The target here is a bacterial phosphatidylethanolamine-binding protein, possibly a single domain of it; the binder is a 66-residue minibinder. Every structure and every verdict on binding below was computed, and none was measured at the bench.

Target sequence: MLNRTSIHPEHAMELRSPAFEPGGAVPQRHTGDGADASVPLSWSDAPAGTAEFALIVDDPDAPTDEPWVHWVVYGLPEDTRELPEGIPRGESPAPLRGAFQGVNSFSDDRIGYRGPAPPRGHGPHHYRFTLYALRRRLDLPPGVTKEELVDAMNGLVLDTARLTGVYER

Starting binder sequence: DIFEEGLRAAQENPHRLRTFLSALRMIARRGADPEEQRRVMELFVAWVRDAEEHPEDYGNPDDPRW

Predicted complex (target, then binder):
């Protein structure tokens, strides 16, 4: 018997990127200063009973009422453990294997990933990649907002994992 | 005064006004003290200046980028 059995993490899921270390700089190719290509991601230790994954990328450092949304993904199959870099914009591009993208907060190219693009003079912004493991599949159309996704996930979240990248111009 | 500068910039077009009001709502909802309020307004003004000085970095310079 382990003396620490009662401290086994209930939330053991980990989210990583081969492109940057946790808290490290997002490479320019994944930003508005480069190709604006989505960040590659991988994760491990998803809880048993996971039926779907969802991902939200947002920026809490923006001077806005709500964090600025950079990426919304949902409907990822339960066997998903990675996303390749450069997932095309649009509702359900082939690399997502039937999963959907929602809308970001920008005024154009709104469905899919838009990378960091902080104004000069702001210092570093912190971009939060938050992965959700869900106990049931969602019944959502493509193109939902972060708010709509969060509402639909209510009561379904088994675990979360967060990765933070930074960028400044 | 940074608040006067922010207000003037916001009155120039609806996109800046919308972003300005969003910043004010952030200030209000968080109960920001005067120093934090100035920092938020400085961030708003820095965005306006960056978009004016480097329009090539923005698709629409009136839309914020973060």
């Amino acid at each position: 018997m382990l003396n620490r059995t009662s401290i086994h993490p209930e939330h053991a899921m980990e989210l990583r990127s081969p492109a940057f270390e946790p808290g490290g700089a997002v490479p320019q190719r994944h930003t508005g200063d480069g190709a604006d290509a989505s960040v590659p991601l991988s994760w491990s230790d998803a809880p048993a009973g996971t039926a779907e994954f969802a991902l939200i990328v947002d920026d809490p450092d923006a001077p806005t009422d709500e964090p600025w949304v950079h990426w919304v993904v949902y409907g990822l199959p339960e066997d998903t453990r990675e996303l390749p870099e450069g997932i095309p914009r649009g509702e359900s591009p082939a690399p997502l294997r039937g999963a959907f993208q929602g809308v970001n907060s920008f005024s154009d190219d709104r469905i899919g990933y838009r990378g960091p693009a902080p104004p000069r003079g702001h210092g570093p912004h912190h971009y939060r990649f938050t992965l959700y493991a869900l106990r049931r599949r969602l019944d959502l159309p493509p193109g939902v907002t972060k708010e709509e996704l969060v509402d639909a996930m209510n009561g379904l979240v088994l675990d979360t994992a967060r990765l933070t990248g930074v960028y400044e111009r | 005064d940074i608040f006067e500068e922010g207000l003037r910039a916001a009155q120039e077009n609806p996109h800046r006004l919308r972003t300005f009001l969003s910043a004010l709502r952030m200030i209000a909802r968080r109960g920001a003290d005067p120093e934090e309020q100035r920092r938020v307004m400085e961030l708003f003004v820095a965005w306006v200046r960056d978009a004016e000085e480097h329009p090539e970095d923005y698709g629409n310079p009136d839309d914020p980028r973060w």

The site on the target mixes three kinds of surface. Prolines P63 and P119, with W68, offer greasy patches; D61, D65 and E66 carry negative charge; R114 and R120 carry positive charge. H122 and H125 lie among them. The starting binder met this surface with helix 2, helix 3 and its C-terminal loop. In helix 2, S22 hydrogen-bonded to D65, and R25 and R29 formed salt bridges with the acidic residues. In helix 3, V40 and L43 packed on P63, W47 packed on P119, and D50 paired with R120. In the loop, D57 also paired with R120, while the last residue, W66, covered A62, P63, W68 and P119.

The first round made two replacements, A46E in helix 3 and H54Q in the loop. The pair was strongly disfavored by the calculation, and the model could not place either new side chain with confidence. A46 had sat lightly against the target's P119, R120 and H122, and H54 had packed on R120. Glutamate is much larger than alanine, so crowding at 46 may have contributed. The baseline stayed as it was.

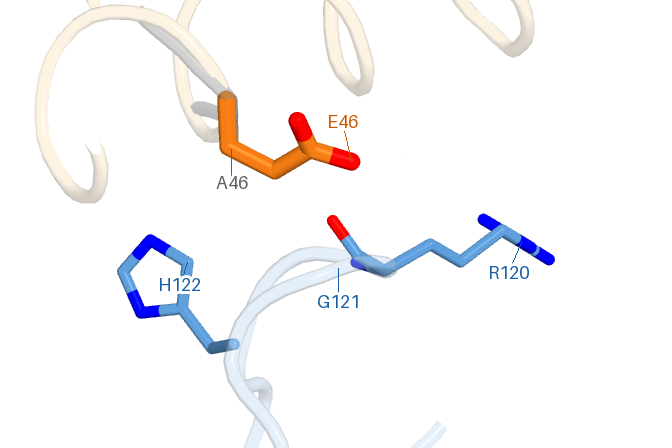
Close-up of A46E laid onto the earlier design's pose, with the old side chain in gray, the new one in orange and target residues R120, G121 and H122 in blue. Throughout, dashed lines are the polar contacts of just the one model drawn; a bond that most other predictions lack is treated as absent in the text.

The next round combined S22Q and R25K in helix 2 with H54G in the loop. It was predicted to bind far worse than the baseline, again without a reliable pose. S22 had bonded to D65 through both its backbone and its side chain, and R25 had formed a salt bridge with the same aspartate. Lysine keeps the positive charge, so lost charge is not the obvious cause; the longer side chain at 22 may have fitted poorly. The baseline was kept.

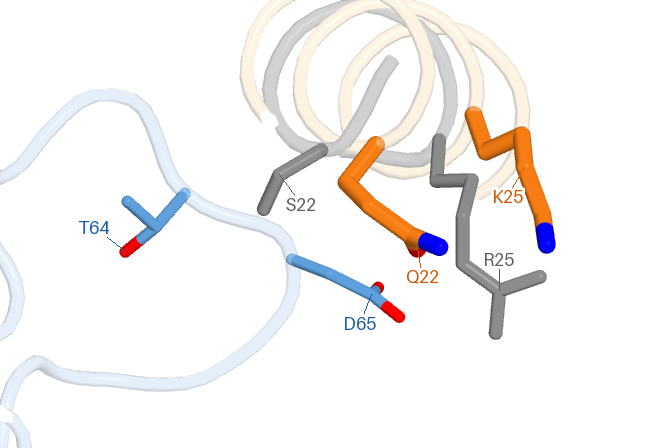
Close-up of S22Q and R25K laid onto the earlier design's pose, with target residues T64 and D65.

Then came R29K in helix 2 with L43G and F44Y in helix 3. This trio outperformed the baseline in silico and replaced it. K29 kept a salt bridge with E66 and added a side-chain bond to the backbone of D65. G43 gave up leucine's packing on P63 and H122 but kept its backbone bond to H122, and residue 44 still only grazed P63. A46 now packed on P119, while W66 lost its packing on H122 and H125. Removing the bulk at 43 may have let helix 3 settle closer, though the three replacements cannot be separated.

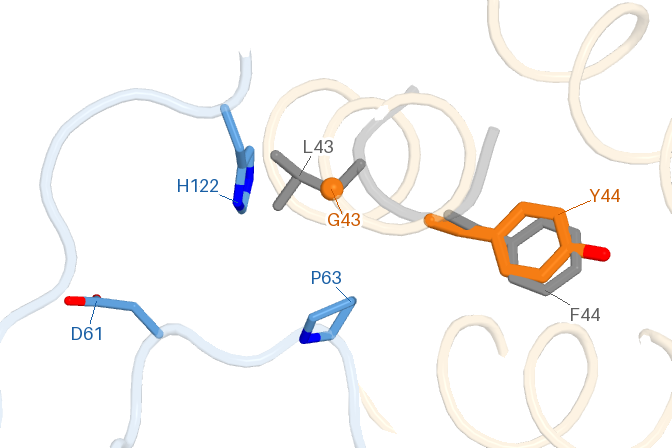
Close-up of L43G and F44Y, with target residues D61, P63 and H122.

From this new baseline, R39Y in helix 3 was joined by H54V and Y58H in the loop. The combination was expected to be a much weaker binder, and its pose could not be trusted. R39 had formed a salt bridge with D61 and reached the backbone of P124; H54 had packed on R120, and Y58 had touched P119 only lightly. Tyrosine cannot replace arginine's charge, which may have mattered, but the contacts do not show which replacement did the harm. The baseline was retained.

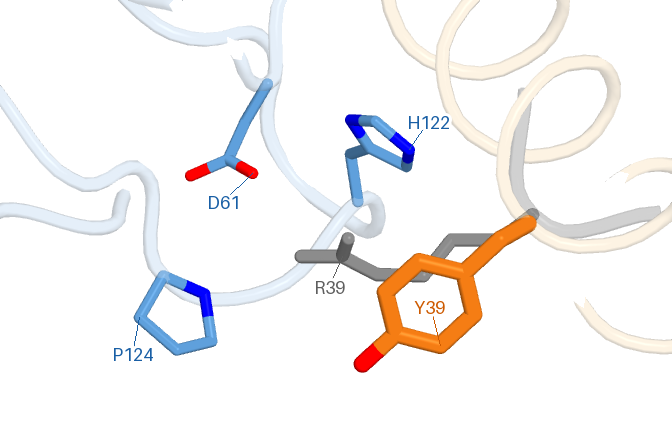
Close-up of R39Y laid onto the earlier design's pose, with target residues D61, H122 and P124.

G43T and W66L were tried together next, and the calculation predicted them to be severely damaging. No dependable pose emerged. G43 had offered H122 a backbone bond, while W66 had packed on A62, P63, W68 and P119 and bonded to A117 and Y127 through its backbone. Leucine is greasy but lacks an aromatic face for this patch, a plausible part of the loss. Neither replacement was carried forward.

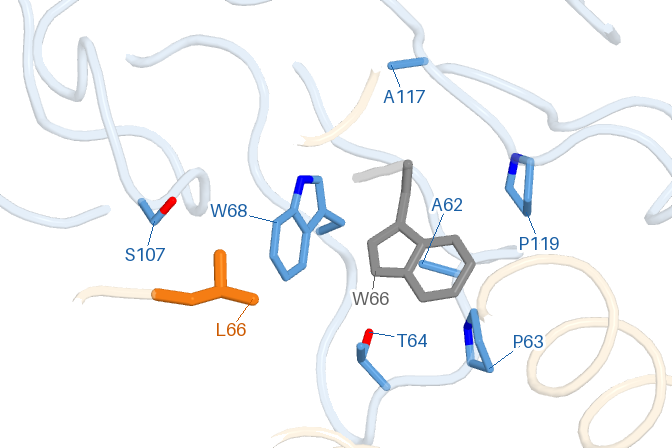
Close-up of W66L laid onto the earlier design's pose, with target residues A62, P63, T64, W68, S107, A117 and P119.

The following round paired R30E in helix 2 with D57M in the loop. It underperformed the baseline in silico by a wide margin, with no confident placement. R30 had only brushed P60, but D57 had formed a salt bridge with R120. Methionine has no charge to offer that arginine, which probably contributed. The baseline held.

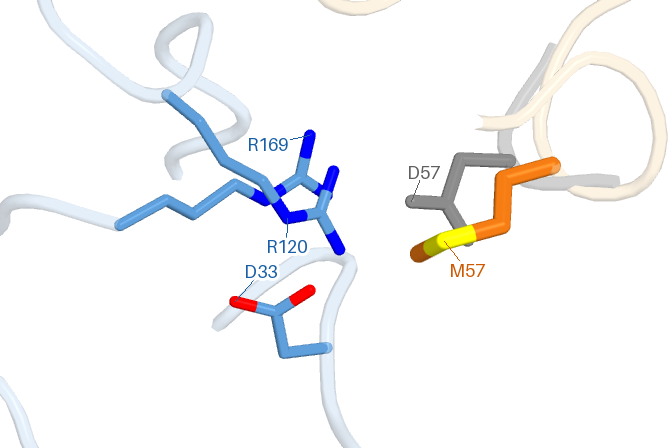
Close-up of D57M laid onto the earlier design's pose, with target residues D33, R120 and R169.

E42N, a lone replacement in helix 3, was predicted to be tolerated, leaving binding about the same. E42 had barely met H122; N42 packed on it and bonded through its side chain to the backbone of G121. Elsewhere, P64 lost its packing on W68, which may have offset the gain. With no clear advantage, N42 was not adopted.

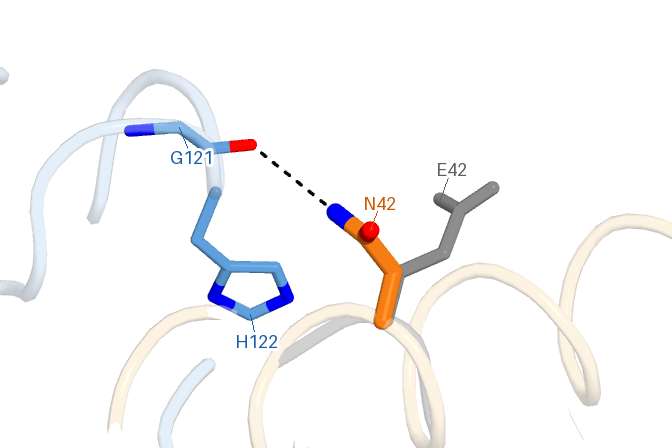
Close-up of E42N, with target residues G121 and H122.

Another trio followed: S22K in helix 2, and R39Q and G43H in helix 3. It was predicted to bind far worse, and the model lost confidence in the interface. The baseline's S22 bonds to D65, R39 salt bridge with D61 and G43 backbone bond to H122 were all put at risk. Glutamine cannot form that salt bridge, and histidine is far bulkier than glycine, but the blame cannot be divided. The baseline did not change.

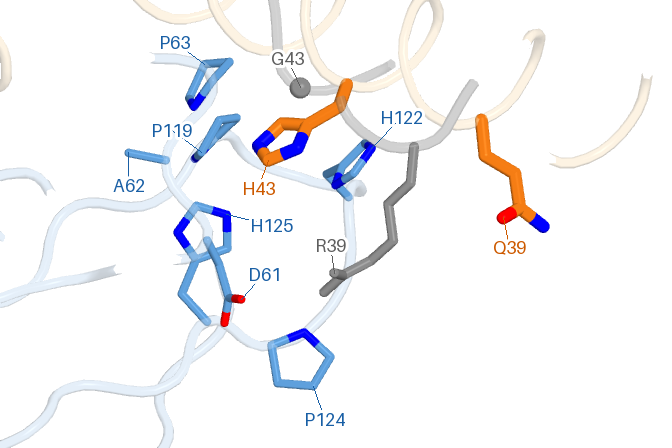
Close-up of R39Q and G43H, with target residues D61, A62, P63, P119, H122, P124 and H125.

S22Y and A23I, neighbors in helix 2, were replaced together. The calculation strongly disfavored them, and neither could be placed reliably. S22 had bonded to D65, while A23 had packed on P63 and shared a backbone bond with it. Both new side chains are much larger, so crowding against the target is a reasonable inference. The pair was dropped.

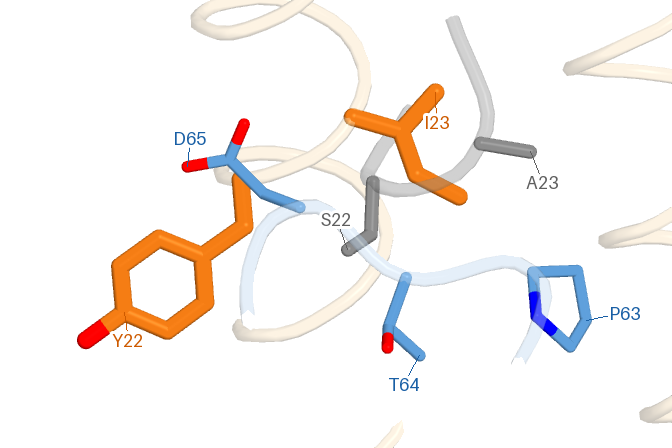
Close-up of S22Y and A23I, with target residues P63, T64 and D65.

W66F changed only the last residue of the binder. It was predicted to be strongly advantageous and became the new baseline. Yet F66 kept every listed contact of W66: packing on A62, P63, W68 and P119, and backbone bonds to A117 and Y127. The contacts therefore do not explain the large gain; a smaller aromatic ring may simply fit this patch more easily.

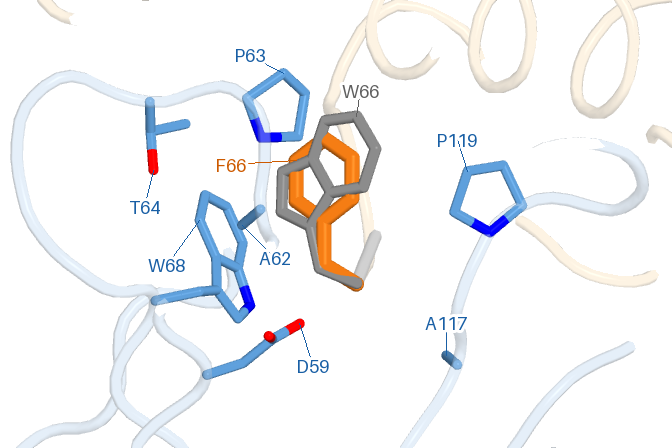
Close-up of W66F, with target residues D59, A62, P63, T64, W68, A117 and P119.

Helix 3 then received G43L and W47L. Together they were expected to make a much weaker binder, with no trustworthy pose. G43 had bonded to H122 through its backbone, and W47 had packed on P119. Leucine at 47 gives up the aromatic surface facing that proline, a possible cause, though the return of bulk at 43 may matter as well. The baseline remained.

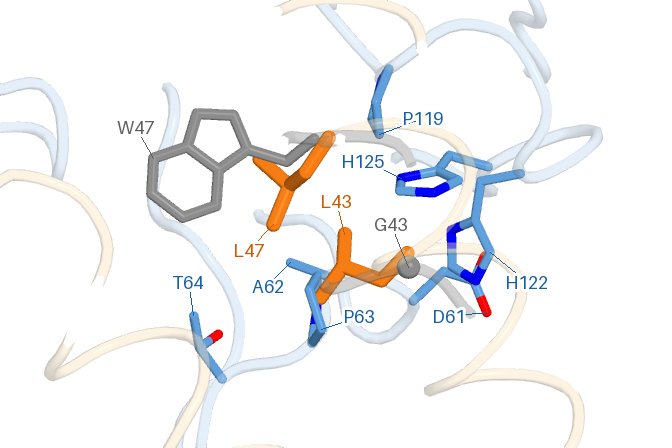
Close-up of G43L and W47L laid onto the earlier design's pose, with target residues D61, A62, P63, T64, P119, H122 and H125.

V40K in helix 3 was next combined with G59S and F66L in the loop. This set fared far worse than the baseline in the calculation. K40 traded V40's packing on P63 for side-chain bonds to the backbones of P60 and A62, and S59 merely grazed D108. L66 kept only light touches on W68, F106 and A117, and A23 and M26 also lost their packing on P63. The loss of greasy contact around P63 and W68 is the likeliest reason. None of the three was kept.

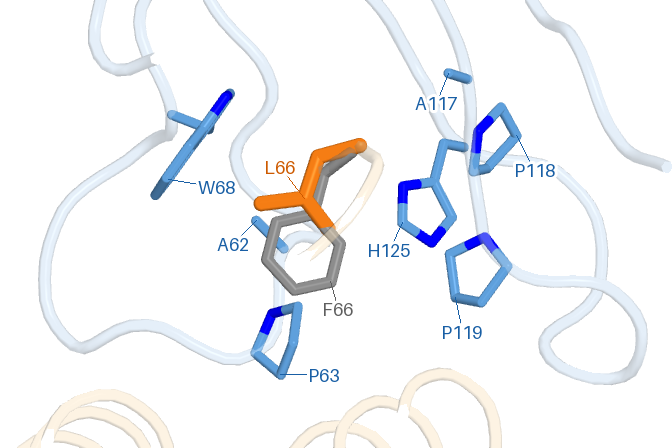
Close-up of F66L, with target residues A62, P63, W68, A117, P118, P119 and H125.

M26S in helix 2 and R39Y in helix 3 came next. The pair was predicted to bind better and became the baseline. S26 lost M26's packing on P63 but still packed on T64 and bonded to its backbone. Y39 gave up R39's side-chain bonds around H122 and P124, packed on D61 and H122, and kept the backbone bond to H122. An aromatic ring may suit H122, but the two effects cannot be told apart.

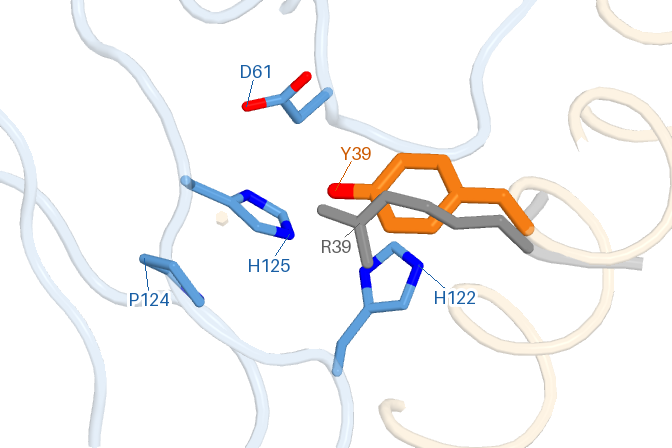
Close-up of R39Y, with target residues D61, H122, P124 and H125.

S22E and A46Q were then tested together, and the prediction was strongly unfavorable. E22 kept its backbone bond to D65 but lost the side-chain one, and Q46 exchanged A46's packing on P119 and H122 for faint touches. F66 also lost its backbone bond to Y127. Glutamate beside D65 sets negative against negative, a likely penalty. The baseline stood.

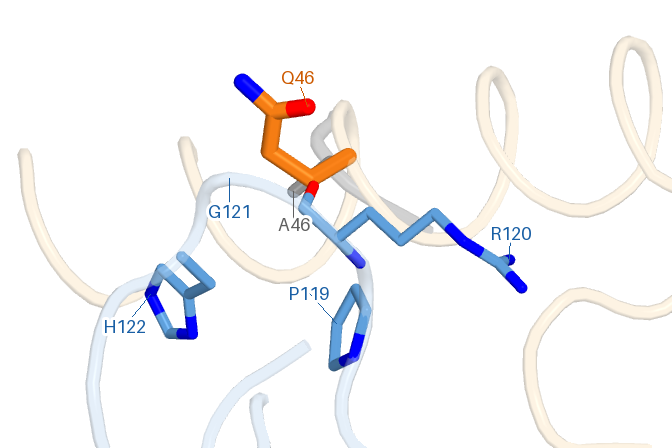
Close-up of A46Q, with target residues P119, R120, G121 and H122.

Y39H, made alone, left predicted binding essentially unchanged. H39 still packed on H122 and kept the backbone bond to it, but lost Y39's packing on D61. Both side chains are aromatic, which may be why one could stand in for the other. Y39 was retained.

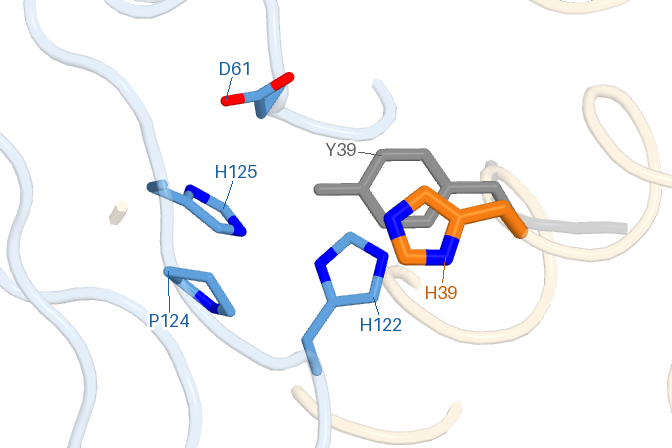
Close-up of Y39H, with target residues D61, H122, P124 and H125.

G43N in helix 3 was paired with R65E in the loop, and the result was predicted to be far weaker. N43 actually gained contacts, packing on P63 and H122 and bonding to H122 and H125. E65 exchanged R65's salt bridge with D108 for one with R114, which left it facing D108 with like charge. That repulsion may have contributed, but the contacts do not settle the matter. The baseline was unchanged.

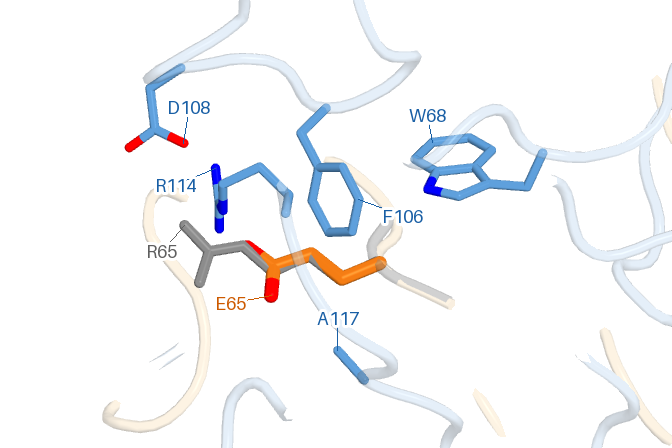
Close-up of R65E, with target residues W68, F106, D108, R114 and A117.

S26I was a single replacement in helix 2, and it was predicted to be severely damaging. I26 packed on P63 and T64 but lost S26's side-chain bond to the backbone of T64. Around it, S22 lost its bonds to the backbone of D65, and R25 no longer packed on that residue. A bulky, greasy side chain here seems to have disturbed its polar neighbors. S26 was kept.

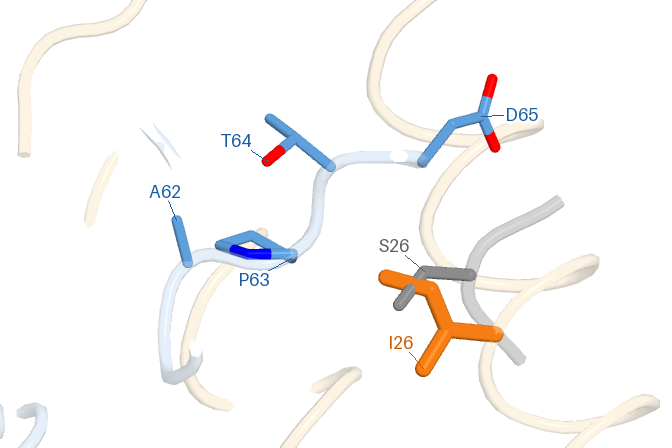
Close-up of S26I, with target residues A62, P63, T64 and D65.

The overall best was therefore the design that took up M26S and R39Y, which also carried R29K, L43G, F44Y and W66F. It was predicted to bind far better than the starting binder.

Final binder sequence: DIFEEGLRAAQENPHRLRTFLSALRSIAKRGADPEEQRYVMEGYVAWVRDAEEHPEDYGNPDDPRF

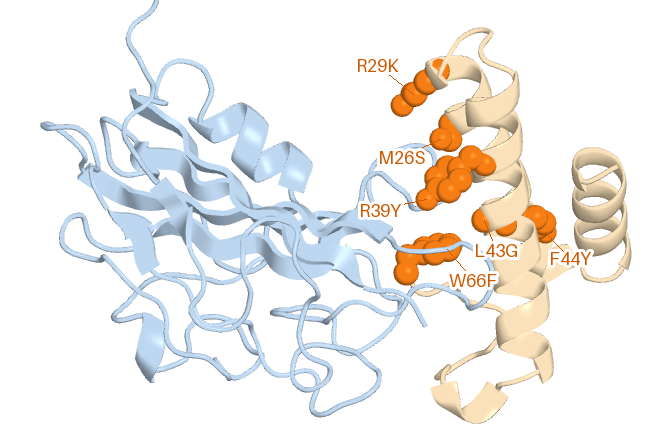
The whole final complex, with the target in pale blue, the binder in pale orange and the side chains that differ from the start as orange spheres.

For this target, the predictions favor a binder that matches each part of the site in kind. Facing D65 and E66, helix 2 wants positive charge at 25 and 29 and a small polar residue at 22 and 26. Isoleucine at 26 was damaging by itself; at 22, glutamine, lysine, tyrosine and glutamate all failed, though always in company. Along helix 3, an aromatic residue at 39 suits H122, with tyrosine and histidine about equal. Small residues are favored at 43 and 46, and greasy ones at 40 and 47, against P63 and P119, but these lessons rest on combined replacements. D50 and D57 answer the positive charge of R120. At the C-terminus, position 66 wants an aromatic ring over P63, W68 and P119: phenylalanine alone was predicted to beat tryptophan, and leucine failed in both combinations that included it. What to avoid, then, is bulk where the helices sit close, negative charge beside D65 or D108, and the loss of aromatic cover at the end of the chain.